The target is a bacterial DUF4157 domain-containing protein, possibly a single domain of it.

Target sequence: MIYVSAHGTNEVRRKFTEAITWWFIDKQLPRYKNLSISVDITKVDDAQGTCIYDGEVFHIEVDKSLKGKDFIECLFHELVHVEQHLKNLYEINEEHQHIPYTDRVFEQDAYTRSELLCEEYINKEWTDYARRSTKIRDLVA

Starting binder: QNPGEGEGESDEERLEELMEELVNLFVIVAYRNGDDFDWDEFDEKAKSMTAEELAEAIIEMLKAQ

Structure prediction before any mutation:
Amino acid sequence: MIYVSAHGTNEVRRKFTEAITWWFIDKQLPRYKNLSISVDITKVDDAQGTCIYDGEVFHIEVDKSLKGKDFIECLFHELVHVEQHLKNLYEINEEHQHIPYTDRVFEQDAYTRSELLCEEYINKEWTDYARRSTKIRDLVA
Amino acid sequence: QNPGEGEGESDEERLEELMEELVNLFVIVAYRNGDDFDWDEFDEKAKSMTAEELAEAIIEMLKAQ
Repeated sequence: MIYVSAHGTNEVRRKFTEAITWWFIDKQLPRYKNLSISVDITKVDDAQGTCIYDGEVFHIEVDKSLKGKDFIECLFHELVHVEQHLKNLYEINEEHQHIPYTDRVFEQDAYTRSELLCEEYINKEWTDYARRSTKIRDLVA
Repeated sequence: QNPGEGEGESDEERLEELMEELVNLFVIVAYRNGDDFDWDEFDEKAKSMTAEELAEAIIEMLKAQ
């Protein structure tokens, strides 16, 4: 079973956050059948976002002060860490390991991929909008 | 014509689905415009709007491009 939940701030932002997270799972993690992701949109000290795994749930925090594009990229950044963990590339373990060189390598990977994923998501939604625009105009007309 | 021709969907389900589509579209248009939009300002607008009003706002934003 896959569980995705967003918490904090307002309903619009939580629903958007859940939609992006589902999109990422469907695209990057299609073969994972048991996955729990919780995203807390809150004040985050010393970072834009965090990702912690407790052995059952991936707990993501994204700083609530992030606007527009920065919020989307930060969320994808933390979701890339979920992927890195699940694919045995980099373990999320804040309790034991802080090696600055290794952290920089995987942080750079997450940074680079978050930009690409953000553009891909935007392009997909724009294509979907083109197909749905008649529906929206009929609602208003 | 009366709404409700969508057998098997309640009006609440259809409205929620529409609101999600409109929210996603608004974010996409703002993103493409290079706007660093304010989530709190957007949420306040969305809370005070019907789905039709939000759709109109999005259409007006698209015409301004």

Every structure here, and every gain, loss or lack of change, is a computational estimate rather than a measurement.

Q: The starting binder is the first reference for comparison. Its Arg32 rests on target Ile122 and Trp126, and its Trp39 on Arg13, Phe16, Lys67 and Phe71. What follows from changing arginine 32 to tyrosine and tryptophan 39 to phenylalanine?

A: The pair is predicted to impair binding. The candidate cannot be placed reliably on the target, so neither replacement can be singled out.

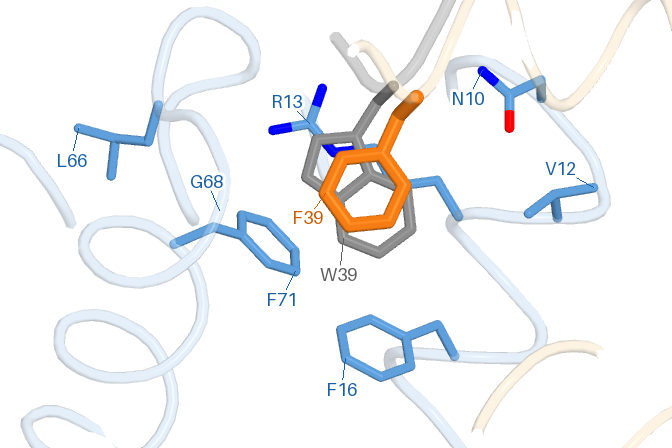
Tryptophan 39 to phenylalanine near target Arg13, Phe16 and Phe71, with the old side chain gray, the new one orange and target residues blue. Here and below, any dashes link polar atoms that lie close in one sampled model; the discussion ignores those that don't recur across predictions.

Q: Binder Tyr31 touches target Lys69, Cys118 and Ile122, and Leu62 touches Trp126 and Tyr129. What if tryptophan 39 to phenylalanine comes with tyrosine 31 to valine and leucine 62 to phenylalanine?

A: The computed effect is neutral. Val31 meets target Gly68 and Lys69, Phe62 adds Ala130, and Phe39 loses Lys67. The smaller ring at 39 seems tolerable here, which casts some suspicion on Tyr32 in the previous candidate.

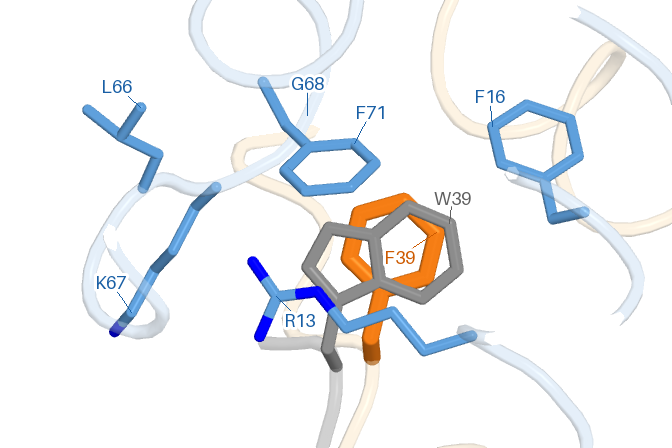
Tryptophan 39 to phenylalanine among target Arg13, Phe16, Lys67 and Phe71.

Q: From the same starting contacts, how do tyrosine 31 to valine, arginine 32 to lysine and tryptophan 39 to tyrosine fare?

A: They are predicted to improve binding, and all three enter the reference. Val31 packs against target Gly68, Lys69, Ile72 and Ile122, while Lys32 keeps Ile122 and hydrogen bonds to Asn123. Tyr39 retains the tryptophan's partners and hydrogen bonds to the Gly68 backbone. A ring with a polar tip plausibly suits this site, though the credit is shared.

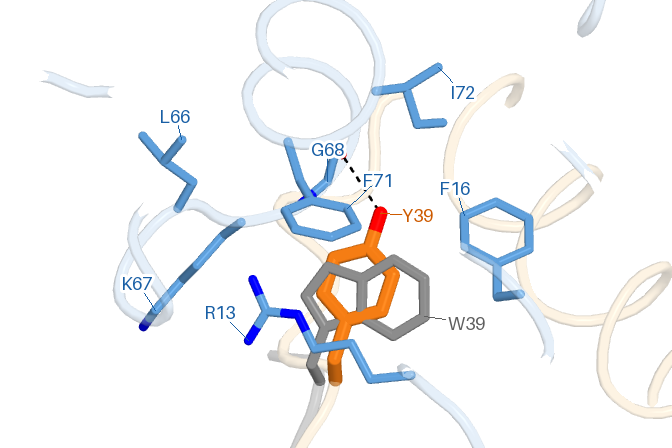
Tryptophan 39 to tyrosine beside target Phe16, Gly68 and Phe71.

Q: Binder Lys32 contacts target Ile122 and Asn123, and Phe37, in a loop, makes a backbone-to-backbone hydrogen bond with Gly68. What about lysine 32 to arginine with phenylalanine 37 to tyrosine?

A: This is computed to be unfavorable, and no dependable binding position emerges. Arginine was accommodated in the starting binder, so the added hydroxyl at 37 may be the difficulty.

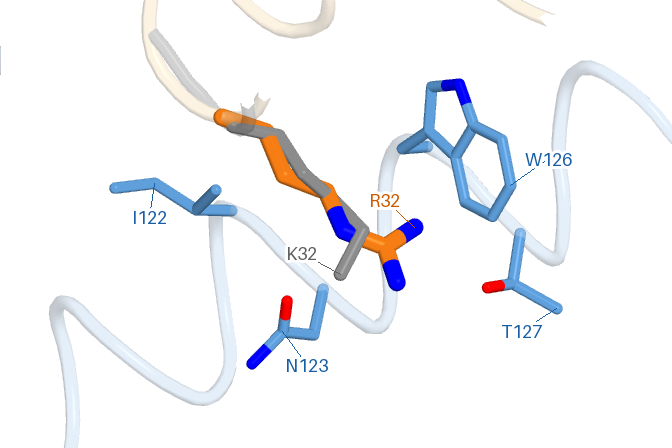
Lysine 32 to arginine near target Ile122, Asn123 and Trp126.

Q: Binder Asp38 forms a salt bridge with target Lys67, and Tyr39 opens the second helix against Phe16 and Phe71. What comes of aspartate 38 to glutamate and tyrosine 39 to histidine?

A: Predicted binding is impaired, and the arrangement of the complex is uncertain. Histidine is smaller and more polar, so it may cover the target's phenylalanines poorly, but the longer acid could also contribute.

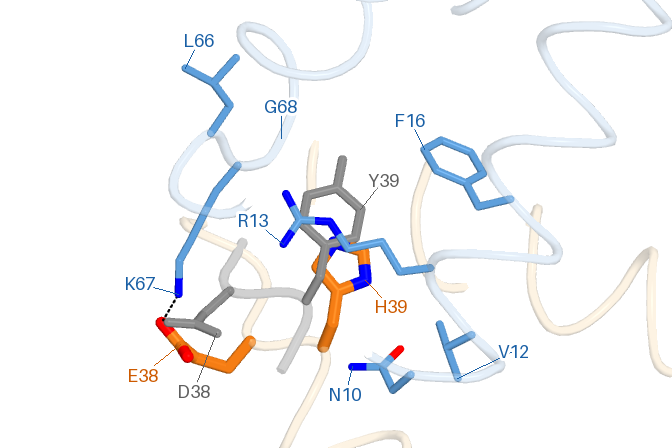
Aspartate 38 to glutamate and tyrosine 39 to histidine near target Phe16, Lys67 and Gly68.

Q: Binder Phe42 lies against target Val12, while Ala51, in the third helix, grazes Val140. Do phenylalanine 42 to isoleucine and alanine 51 to valine matter?

A: Binding is predicted to stay about the same. Neither new side chain holds a lasting target contact, suggesting that the old contacts are peripheral.

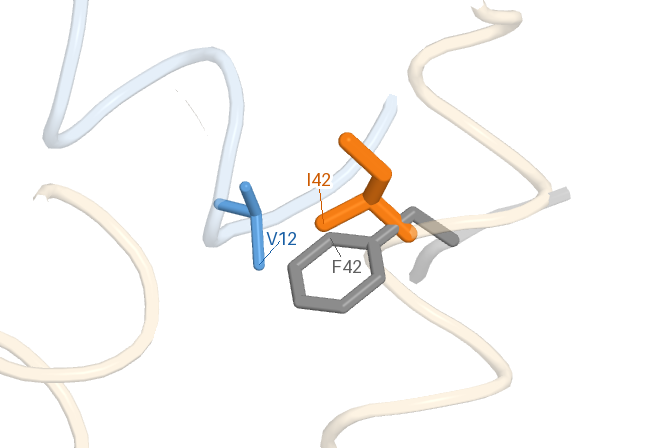
Phenylalanine 42 to isoleucine near target Val12.

Q: Binder Pro3, in the opening loop, has no regular target partner, and Val27, in the first helix, packs against target Phe16. What do proline 3 to leucine and valine 27 to isoleucine do?

A: The candidate is computed to be favorable and becomes the reference. Leu3 also has no regular partner, and Ile27 stays on Phe16. Its extra carbon may fit the ring more snugly, but the contacts show no clear cause.

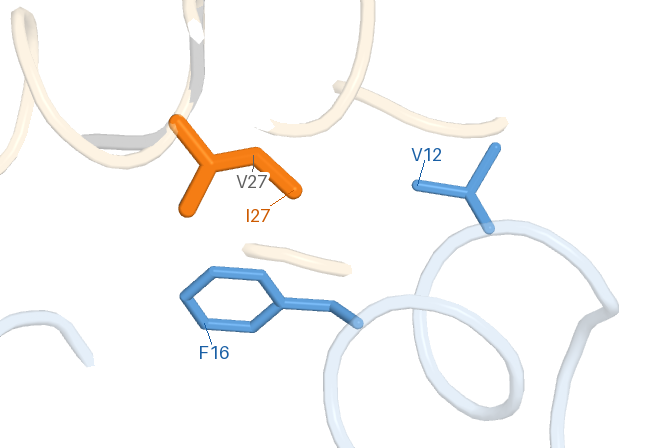
Valine 27 to isoleucine near target Val12 and Phe16.

Q: Binder Glu21 brushes target Arg132, Phe37 bonds to Gly68, and Phe42 touches Val12. What happens with glutamate 21 to proline, phenylalanine 37 to alanine and phenylalanine 42 to glycine?

A: The set is predicted to impair binding severely, leaving no credible complex. Proline and glycine both tend to destabilize helices, and two large rings are removed, so the binder's own fold may suffer.

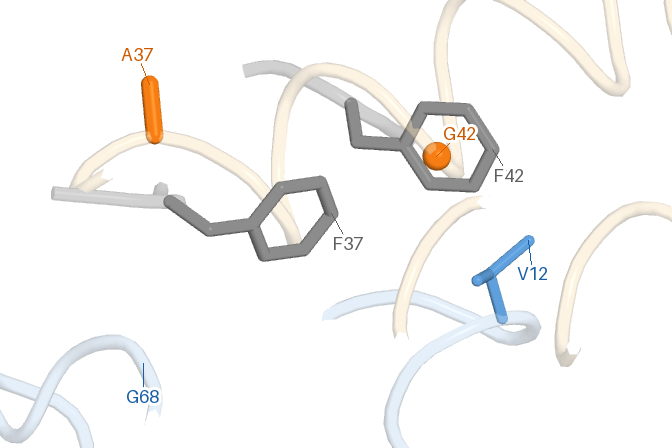
Phenylalanine 37 to alanine and phenylalanine 42 to glycine, with target Gly68 and Val12.

Q: Binder Tyr39 hydrogen bonds to target Gly68, and Asp43 touches Asn10 and Val12. How do tyrosine 39 to phenylalanine and aspartate 43 to proline compare with the reference?

A: They are computed to be unfavorable. Both keep their packing partners, and Phe39 gains a backbone hydrogen bond with target Asn10 but loses the bond to Gly68. That loss, or proline straining the second helix, could be responsible.

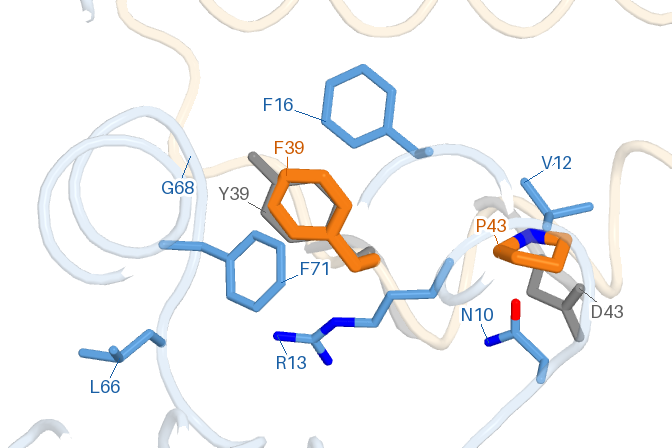
Tyrosine 39 to phenylalanine and aspartate 43 to proline near target Asn10, Val12, Phe16 and Gly68.

Q: Binder Leu22 packs on target Ile136, Phe37 adjoins Gly68, and the terminal Gln65 touches Trp126. What results from leucine 22 to alanine, phenylalanine 37 to tyrosine and glutamine 65 to tryptophan?

A: A large impairment of binding is predicted, with no trustworthy placement. Shrinking the leucine may remove hydrophobic support, although either new ring could also be at fault.

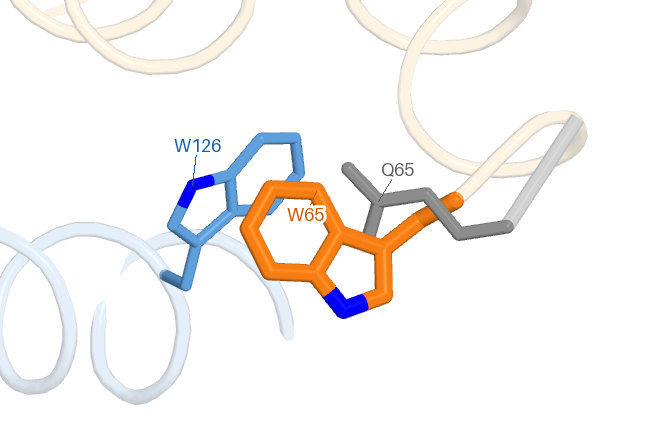
Glutamine 65 to tryptophan beside target Trp126.

Q: Binder Ile28 sits among target Phe16, Tyr121, Ile122 and Glu125, with Val29 on Trp126 and Asp43 on Asn10 and Val12. What about isoleucine 28 to methionine, valine 29 to glutamate and aspartate 43 to glutamate?

A: The combination is computed to be unfavorable. All three keep their partners, but binder Asp38 loses its salt bridge to target Lys67, and binder Asp40 its hydrogen bond to target Asn10. A charge against the tryptophan, or a floppier chain at 28, may also be costly.

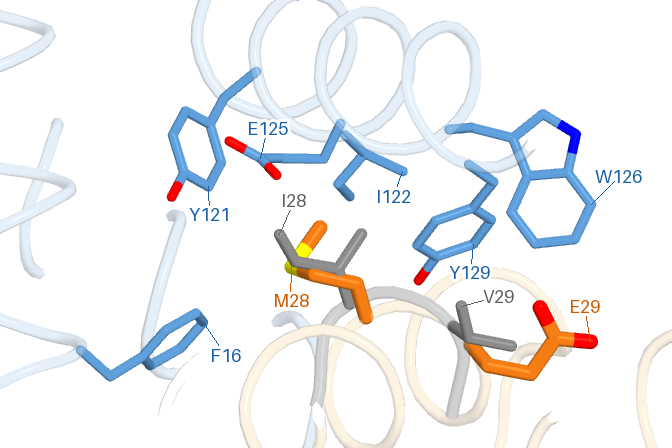
Isoleucine 28 to methionine and valine 29 to glutamate near target Phe16, Ile122 and Trp126.

Q: Binder Leu25 rests on target Tyr129, and Ile59 on Arg137. What is the effect of leucine 25 to threonine with isoleucine 59 to aspartate?

A: These replacements are predicted to improve binding and are carried forward. Thr25 still touches Tyr129, while Asp59 forms a salt bridge with Arg137 and a hydrogen bond to Tyr129. Giving the arginine an opposite charge is a likely reason, though the threonine is not tested separately.

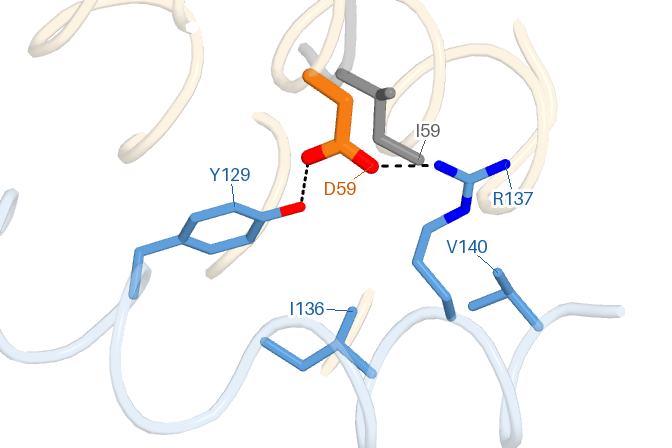
Isoleucine 59 to aspartate near target Tyr129 and Arg137.

Q: Binder Ile28 and Tyr39 both touch target Phe16. What follows from isoleucine 28 to alanine and tyrosine 39 to tryptophan?

A: Little change in binding is predicted. Ala28 loses target Phe16 and Tyr121, while Trp39 gives up the Gly68 hydrogen bond and reaches Ile72. The larger ring may offset the lost packing, so that bond does not appear essential.

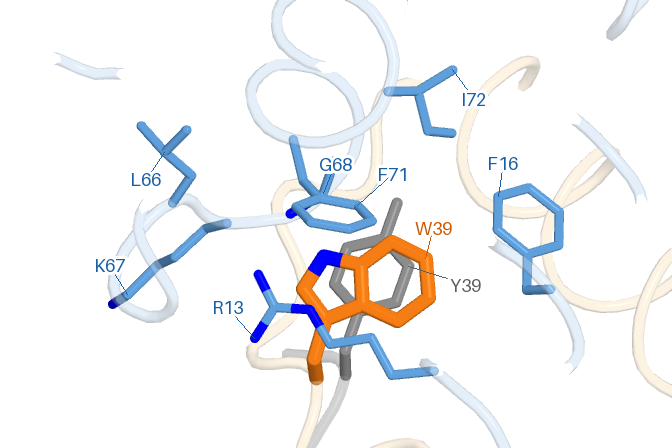
Tyrosine 39 to tryptophan near target Phe16, Gly68 and Ile72.

Q: Binder Val31 lies against target Gly68 and Lys69, and Asp40 pairs with Asn10 and Arg13. How do valine 31 to arginine and aspartate 40 to asparagine fare?

A: They are computed to be strongly unfavorable, and the binder finds no convincing position. Arginine would bring positive charge near target Lys69, and asparagine cannot form the Arg13 salt bridge. Either could contribute.

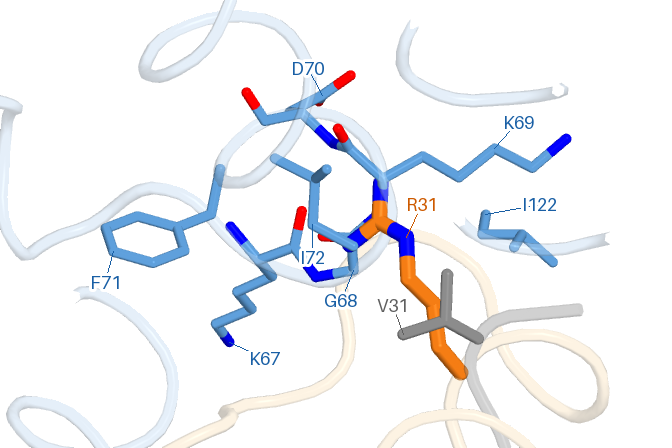
Valine 31 to arginine, overlaid on the reference's pose, near target Gly68, Lys69 and Ile72.

Q: Binder Glu20 touches target Lys15, Ile28 lies between Phe16 and Ile122, and Phe37 bonds to Gly68. What of glutamate 20 to glutamine, isoleucine 28 to phenylalanine and phenylalanine 37 to tryptophan?

A: Predicted binding is greatly impaired, with no reliable model of the complex. The larger side chains may crowd their surroundings, and a charge near target Lys15 is also removed.

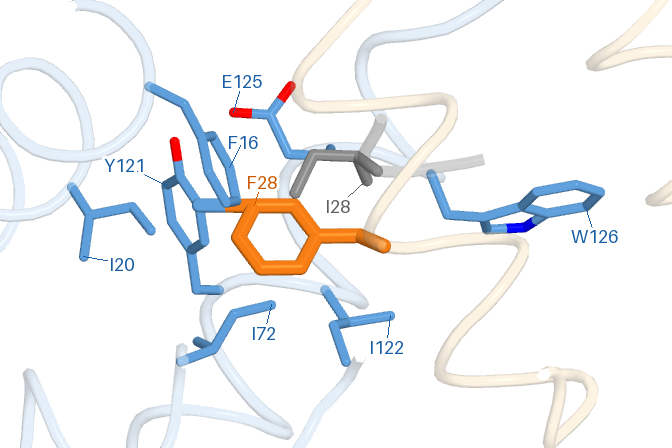
Isoleucine 28 to phenylalanine among target Phe16, Tyr121 and Ile122.

Q: Binder Val29 contacts target Trp126, and Ile58 contacts Tyr129. What happens with valine 29 to leucine and isoleucine 58 to valine?

A: The pair is computed to be favorable and joins the reference. Both keep their partners, while binder Leu22, Leu62 and Gln65 gain contacts with target Tyr129, Ala130 and Trp126, respectively. Redistributing hydrophobic bulk may seat the binder better on these rings.

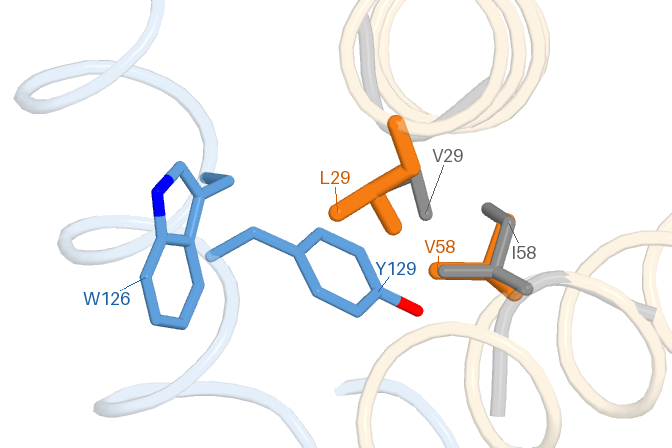
Valine 29 to leucine and isoleucine 58 to valine against target Trp126 and Tyr129.

Q: Binder Phe37 bonds to target Gly68, Asp40 engages Asn10 and Arg13, and Glu52 skims Val140 and Ala141. What do phenylalanine 37 to glutamine, aspartate 40 to glutamate and glutamate 52 to aspartate bring?

A: They are predicted to impair binding sharply, and the binder's placement is unresolved. Charges are preserved, so the lost ring or the altered reach of an acid may matter.

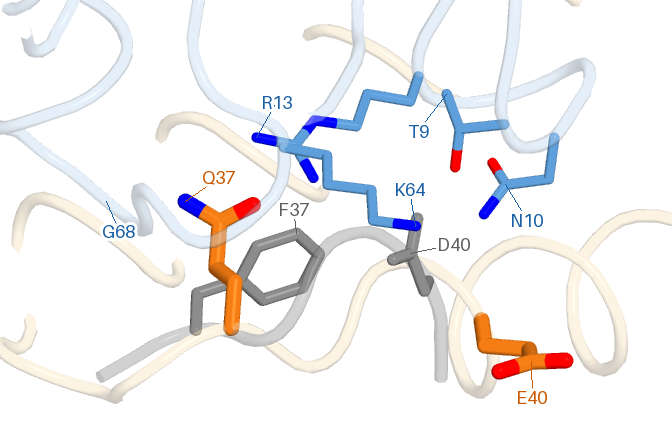
Phenylalanine 37 to glutamine and aspartate 40 to glutamate near target Asn10, Arg13 and Gly68.

Q: Binder Val23 packs against target Val12, and Glu56 only just reaches Arg137. What about valine 23 to isoleucine and glutamate 56 to threonine?

A: The computed result is essentially unchanged, and the reference stays. Ile23 keeps Val12, and Thr56 hydrogen bonds to Arg137. That bond may add little because binder Asp59 already engages this arginine in the reference.

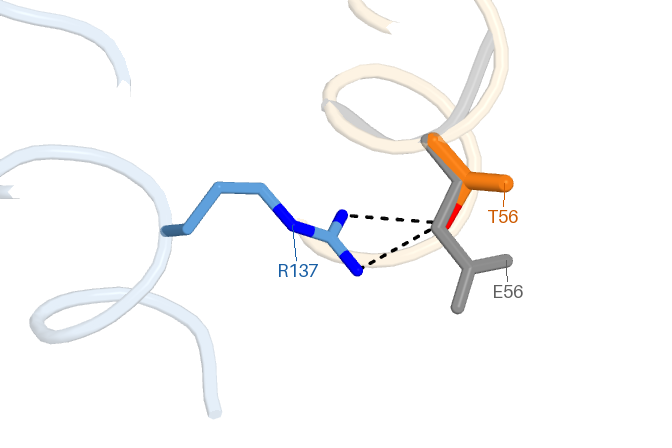
Glutamate 56 to threonine beside target Arg137.

Q: Binder Glu16 has no consistent target partner, and Phe37 has its backbone bond to target Gly68. How do glutamate 16 to lysine and phenylalanine 37 to tyrosine fare?

A: The candidate is computed to be unfavorable. Tyr37 keeps the bond and Lys16 has no consistent partner, so their contacts do not explain the result. Every candidate altering Phe37 fares worse, hinting that it supports the loop, though it is never replaced alone.

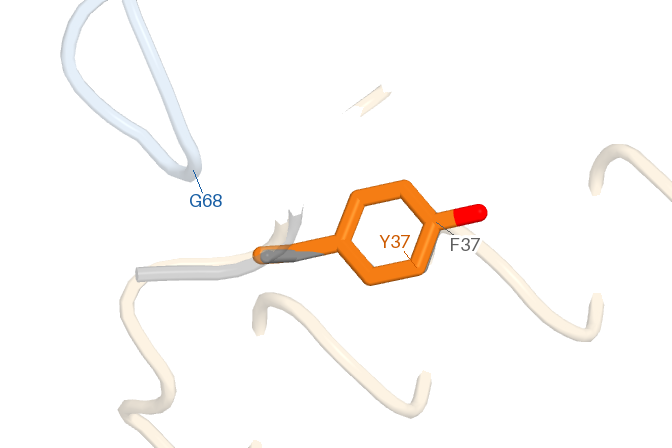
Phenylalanine 37 to tyrosine near target Gly68.

The best design is the reference completed by valine 29 to leucine and isoleucine 58 to valine. It also carries Leu3, Thr25, Ile27, Val31, Lys32, Tyr39 and Asp59, and is predicted to bind far better than the starting binder, with a confidently modelled interface.

Final binder: QNLGEGEGESDEERLEELMEELVNTFIILAVKNGDDFDYDEFDEKAKSMTAEELAEAVDEMLKAQ

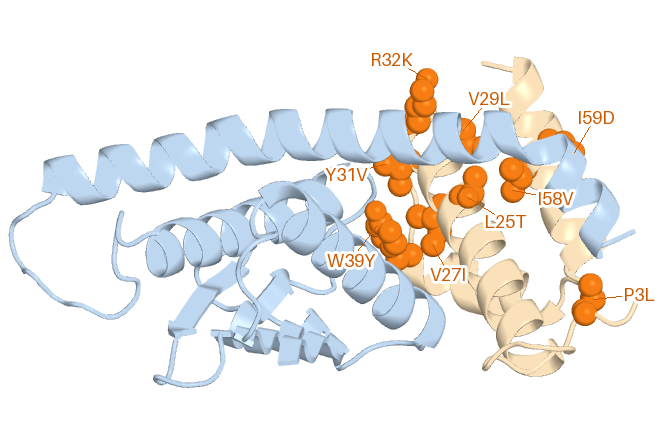
The final complex, with the target pale blue, the binder pale orange and side chains that differ from the start as orange spheres.

The predictions favor covering two hydrophobic areas of this target. Around target Phe16, Phe71 and Ile122, they favor branched side chains at binder 27, 28 and 31 and a large aromatic at 39, with tyrosine also bonding to Gly68. On target Trp126 and Tyr129, they favor aliphatic side chains at binder 22, 29, 58 and 62. Short acids at binder 38, 40 and 59 complement target Lys67, Arg13 and Arg137.

Because the replacements come in groups, the warnings are tentative. The predictions argue against replacing binder Phe37 or Asp40, putting proline or glycine in the helices, placing a charge at 29 or 31, and using phenylalanine at 28 or histidine at 39.